Biochemist: What is the target?

Structural biologist: Isochorismatase domain-containing protein 1 from a rhabditid nematode, possibly just one domain of it. The site spans a strand, neighbouring helices and loops, and the N-terminal segment.

Biochemist: The target sequence is: MAAARFLRLLPSDSALLVCDLQEKFRNHIQYFPQIVEVTRRLIEAAKLLDMKIIATEQNPKGLGHTVAELELQRHQIPVFTKTKFSMCARSFVKNLVMASNL

The starting minibinder, 75 residues long, is our first reference: SNKTVIIVDKGDPVFALEVLLEATEDEEEKEKIRKLLEEAEEIFPEEARKTLRIWEEDGGRWIYAGGVLIYRLLN

Structural biologist: All structures here are computed, as is every verdict on whether binding rises, falls or holds; nothing is measured. Substitutions are always in the binder, and the residues they touch are the target's.

Biochemist: Take K3A with E22K. Lys3 forms a salt bridge with target Asp13, and Glu22 lies against Ala4 and Arg5. Could these give a tighter hold?

Structural biologist: No, the predicted hold stays similar. The binder shifts, Ala3 only grazes the target and Lys22 has no stable partner, so neither original charge seems essential.

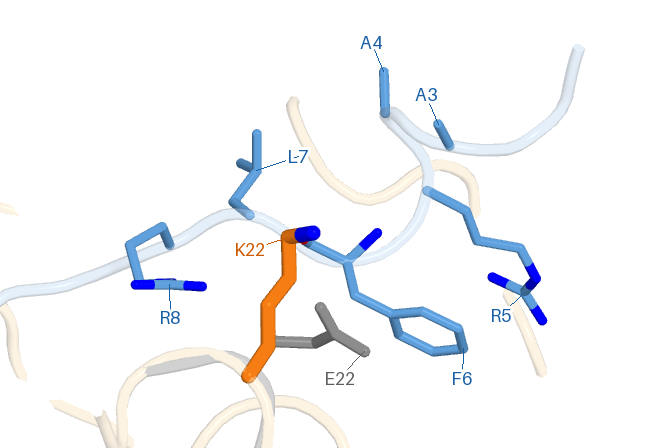
E22K near target Ala4 and Arg5, with the old side chain gray, the new one orange and target residues blue. The close-ups each come from a single predicted structure, whose polar contacts are dashed; the text goes by what most predictions agree on, which may be fewer bonds.

Biochemist: In V14I with A48F, Val14 touches target Val38 and Ala48 touches Tyr31. True or false: this is predicted to bind less well than the reference.

Structural biologist: True, as modelled. Ile14 only brushes Val38, while Phe48 still meets Tyr31. The added bulk may fit poorly at either position.

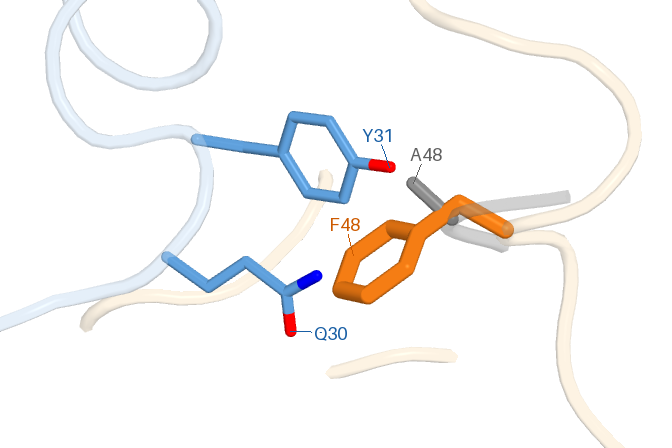
A48F beside target Gln30 and Tyr31.

Biochemist: Could D9I with W62E weaken the interaction? Asp9 rests on target Cys19, and Trp62 on Arg90.

Structural biologist: Unlikely; it is predicted to stay similar. Neither new residue keeps a steady contact. The binder shifts, losing backbone hydrogen bonds to Asp13 and Ala15 but gaining one to Cys19, which may compensate.

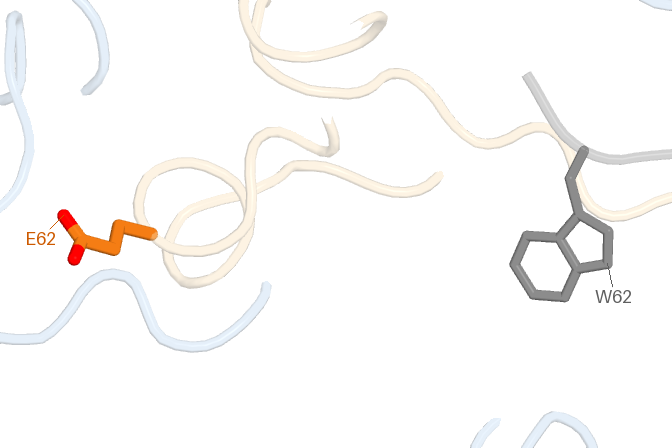
W62E, with the old binder overlaid on the new pose and no target residue near enough to draw.

Biochemist: Could L17I with G60R tighten the hold? Leu17 sits against target Arg41 and Leu42; Gly60 has no regular partner.

Structural biologist: Yes, a tighter hold is predicted, and this becomes the reference. Ile17 keeps both partners, while Arg60 reaches Val97 and hydrogen-bonds to the backbone of Leu102. Binder Lys10 also gains a hydrogen bond to the Asp20 backbone. Arginine's reach is a plausible cause, though neither substitution appears alone.

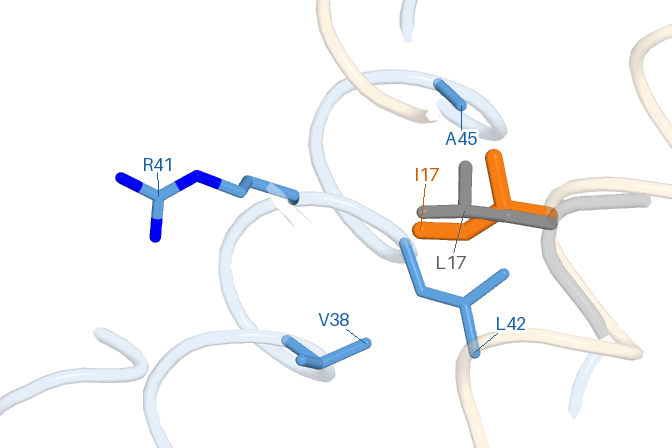
L17I among target Val38, Arg41, Leu42 and Ala45.

Biochemist: With I33L and F44L, true or false: predicted binding falls below the new reference. Ile33 touches target Ala45 and Leu49; Phe44 covers Gln34, Ile35 and Val38.

Structural biologist: True, predicted binding falls sharply, and no reliable pose emerges. Both substitutions stay hydrophobic, so shape probably matters: leucine branches differently from isoleucine and lacks phenylalanine's broad ring.

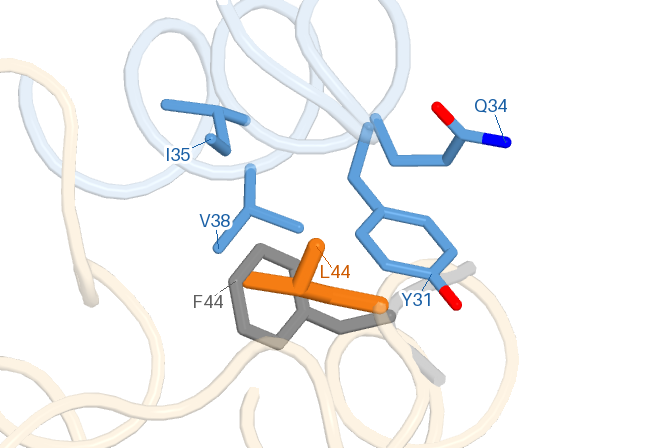
F44L by target Tyr31, Gln34, Ile35 and Val38.

Biochemist: Could T4Q with T24M weaken things? Thr4 touches target Leu9 and pairs backbones with Asp13 and Ala15; Thr24 meets Leu49.

Structural biologist: Yes, it is expected to weaken binding greatly, and the placement becomes uncertain. Threonine favors strands, so Gln4 might loosen the pairing, or the longer Met24 might crowd Leu49.

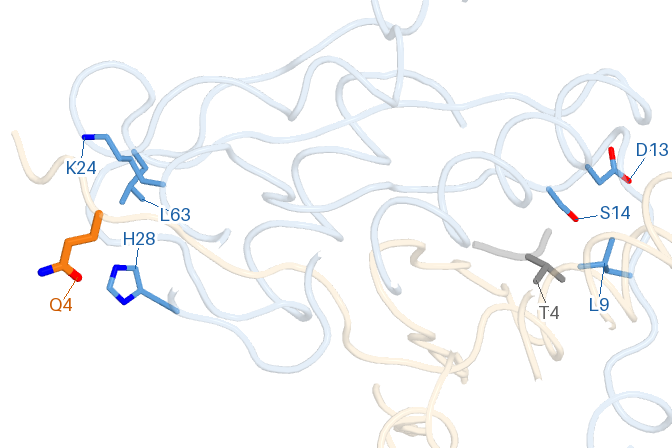
T4Q overlaid on the reference pose, near target Leu9, Asp13 and Ser14.

Biochemist: Could K10R with E29K strengthen the grip? Besides its bond to target Asp20, Lys10 lies along Leu21, Phe25 and Ile29. Glu29 skims Leu48 and Leu49.

Structural biologist: No, the computed grip is much the same. Arg10 keeps those neighbours without the hydrogen bond, and Lys29 stays peripheral, which may explain why reversing its charge is tolerated.

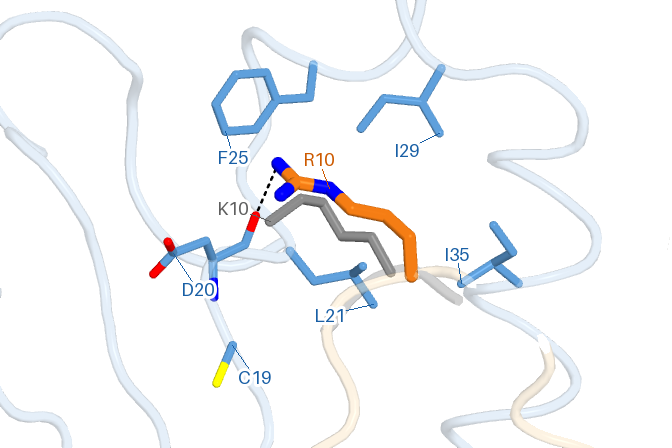
K10R near target Asp20, Leu21, Phe25 and Ile29.

Biochemist: Consider L36Q with I43F. Leu36 contacts target Arg41, Glu44 and Ala45; Ile43 contacts Gln34, Glu37, Val38 and Arg41. True or false: this is expected to bind less well.

Structural biologist: True, far less well in the prediction. Gln36 hydrogen-bonds to Arg41 and Glu44 but leaves Ala45, and Phe43 retains only Gln34 and Glu37. The new polar bonds apparently cannot repay the lost nonpolar fit.

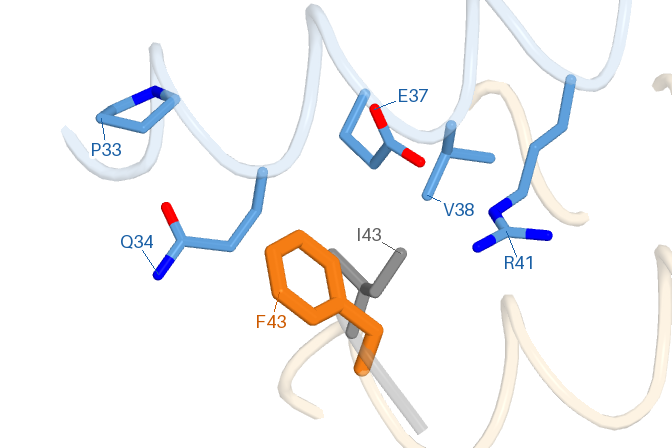
I43F facing target Gln34, Glu37, Val38 and Arg41.

Biochemist: Could V5S with F44K weaken the interaction? Val5 lies against target Leu17 and Val97, and Phe44 over Gln34, Ile35 and Val38.

Structural biologist: Yes, a severe loss is expected, with no dependable pose. Both put polar groups against hydrophobic surface. Phe44 has now been replaced in two much poorer designs, suggesting its ring matters, though it never changes alone.

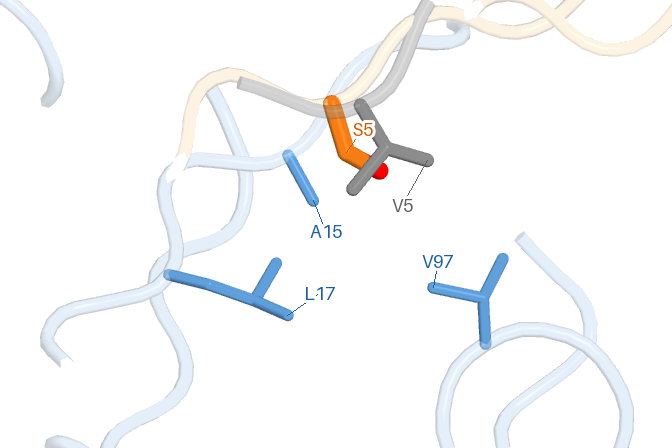
V5S near target Ala15, Leu17 and Val97.

Biochemist: Could K3P with K10D give a firmer hold? Lys3 now touches target Asp13 and Leu102, while Lys10 spans Asp20, Leu21, Phe25 and Ile29.

Structural biologist: No, the modelled hold is about equal. Pro3 just brushes Asp13, and Asp10 keeps only Ile29. Those lysine contacts seem to contribute little.

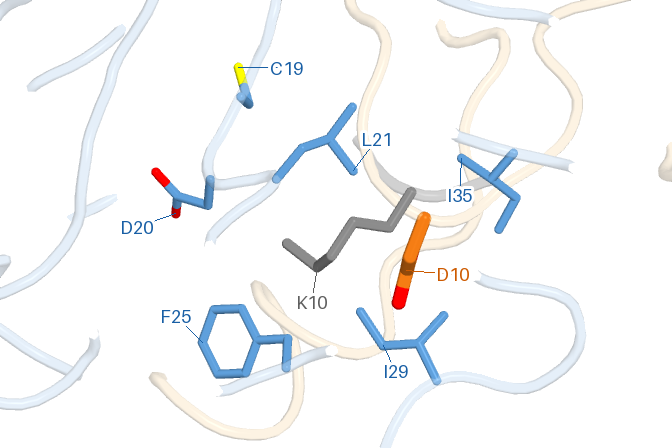
K10D near target Asp20, Leu21, Phe25 and Ile29.

Biochemist: True or false: L36D with E57W is predicted to bind less well than the reference. Leu36 lies on target Arg41, Glu44 and Ala45, and Glu57 forms a salt bridge with Arg90.

Structural biologist: True, predicted binding is far weaker, and the binder cannot be placed reliably. Aspartate, like glutamine earlier, removes a nonpolar surface at 36, and it may repel Glu44. Trp57 also cannot form the salt bridge, so the cause may be shared.

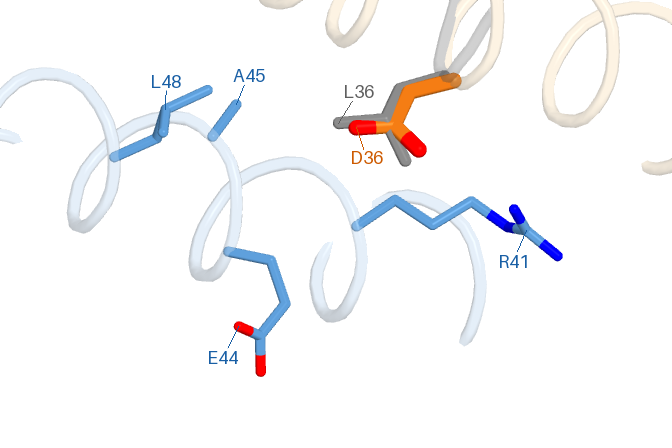
L36D by target Arg41, Glu44, Ala45 and Leu48.

Biochemist: Could L20D with W62Y weaken binding? Leu20 nestles among target Leu42, Ala45, Ala46, Leu49 and Met51; Trp62 now touches Val93 and Val97.

Structural biologist: Yes, computed binding weakens considerably. The pose changes, with Asp20 of the binder leaving that pocket for a salt bridge to Arg8, and Tyr62 keeping only Val93. Burying a charge is costly, and position 62 has tolerated glutamate, so I suspect L20D.

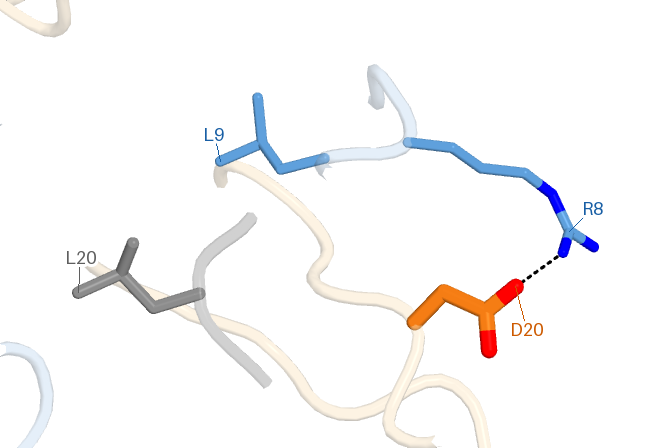
L20D near target Arg8 and Leu9, with the old binder overlaid on the new pose.

Biochemist: Could L20Q with E29I tighten the hold? Leu20 fills that same pocket, and Glu29 skims target Leu48 and Leu49.

Structural biologist: No, the predicted hold is much looser. The binder shifts, Gln20 meets Arg8 and the Leu9 backbone, and Ile29 grazes Leu48. Even an uncharged polar group seems unsuited to the pocket.

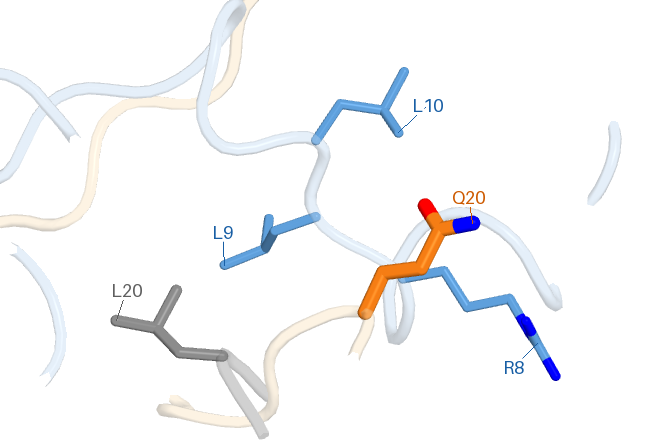
L20Q near target Arg8, Leu9 and Leu10, with the old binder overlaid on the new pose.

Biochemist: In I43Q with P45M, Ile43 touches target Gln34, Glu37, Val38 and Arg41, and Pro45 touches Tyr31 and Gln34. True or false: modelled binding suffers.

Structural biologist: True, badly by the prediction, which offers no trustworthy pose. Considering I43F too, position 43 may need a compact aliphatic group. Removing proline could also loosen the binder's loop.

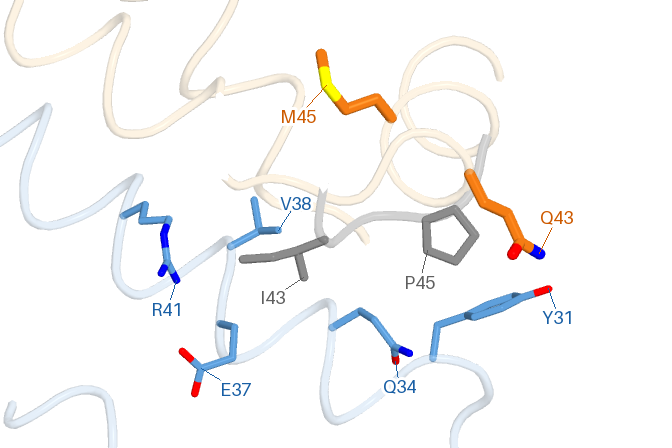
I43Q and P45M overlaid on the reference pose, near target Tyr31, Gln34, Glu37, Val38 and Arg41.

Biochemist: Could K10Y with W62E weaken the interaction? Lys10 contacts target Asp20, Leu21, Phe25 and Ile29; Trp62 contacts Val93 and Val97.

Structural biologist: Unlikely; computed binding stays similar. Tyr10 preserves lysine's partners and hydrogen bond, while Glu62 trades the valines for a salt bridge with Arg90, perhaps an even exchange.

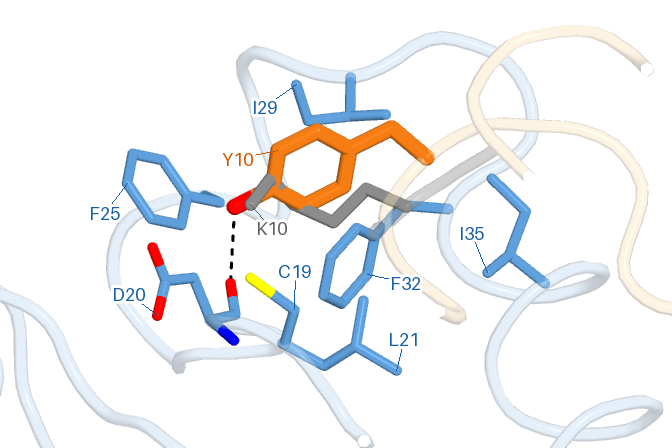
K10Y near target Asp20, Leu21, Phe25 and Ile29.

Biochemist: Could V19I with L69N give a tighter hold? Val19 touches target Leu7 and Leu9; Leu69 has no consistent partner.

Structural biologist: Yes, the modelled hold is tighter, making this the reference. Ile19 keeps both leucines, Asn69 stays off the target, and binder Glu57 gains contact with Lys94. The extra carbon at 19 may fill space better, but the contacts do not settle the cause.

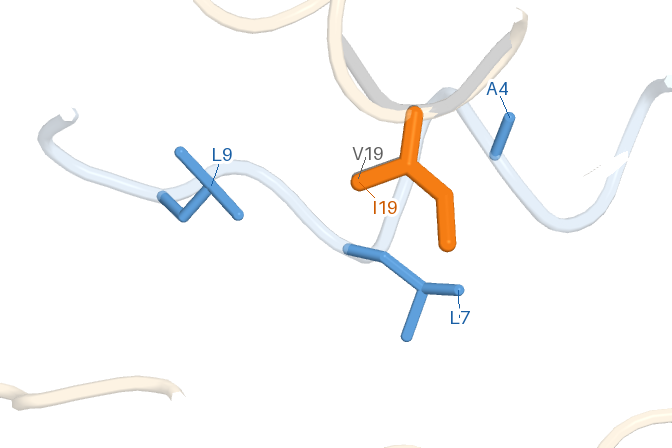
V19I beside target Ala4, Leu7 and Leu9.

Biochemist: True or false: K10F with I17Y is expected to bind less well than this reference. Lys10 spans target Asp20, Leu21, Phe25 and Ile29, and Ile17 lies against Arg41 and Leu42.

Structural biologist: True, a large drop is predicted, and no convincing pose remains. Position 10 has accepted an aromatic ring, so the likelier cause is Tyr17 crowding the target helix.

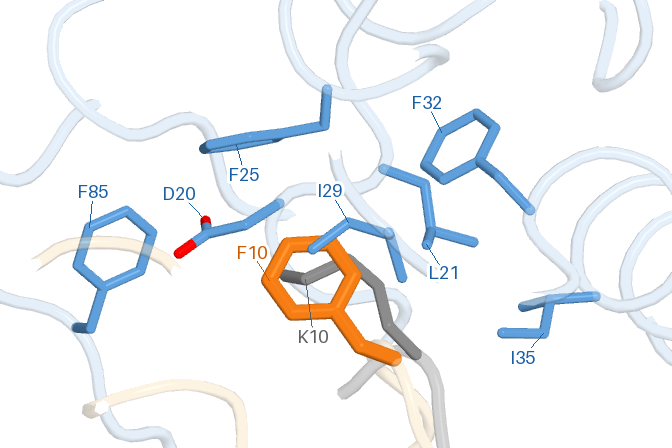
K10F near target Asp20, Leu21, Phe25 and Ile29.

Biochemist: Which design is best overall?

Structural biologist: The one carrying L17I, G60R, V19I and L69N. It is predicted to bind better than the start, with a confidently modelled interface: SNKTVIIVDKGDPVFAIEILLEATEDEEEKEKIRKLLEEAEEIFPEEARKTLRIWEEDGRRWIYAGGVNIYRLLN

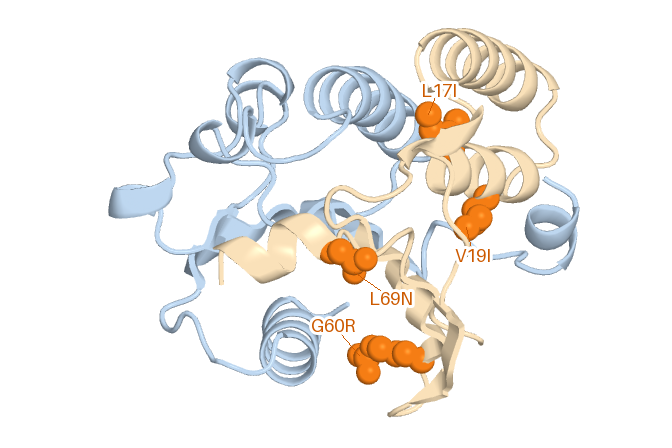
The final complex, with the target pale blue, the binder pale orange and side chains that differ from the start as orange spheres.

Biochemist: So what does this target want from a binder?

Structural biologist: The predictions favor a binder strand, residues 4 to 8, paired with the backbone of target Ala15, Leu17 and Cys19, alongside closely fitted hydrophobic side chains. The clearest is binder Leu20, in the pocket between target Leu42 and Met51. Binder Ile17, Leu36, Ile43 and Phe44 cover the target helix from Gln34 to Ala45, apparently needing aliphatic groups at the first three positions and a ring at the fourth. The best design also sets Ile19 against target Leu7 and Leu9, and extends Arg60 to Val97 and Leu102.

Binder positions 3, 9, 10, 22, 29 and 62 look more permissive. The predictions disfavor polar groups at 20, 36 and 43, large rings at 17 and 43, and replacing Phe44, even where new hydrogen bonds or salt bridges appear. Since every substitution comes paired with another, these preferences remain inferences.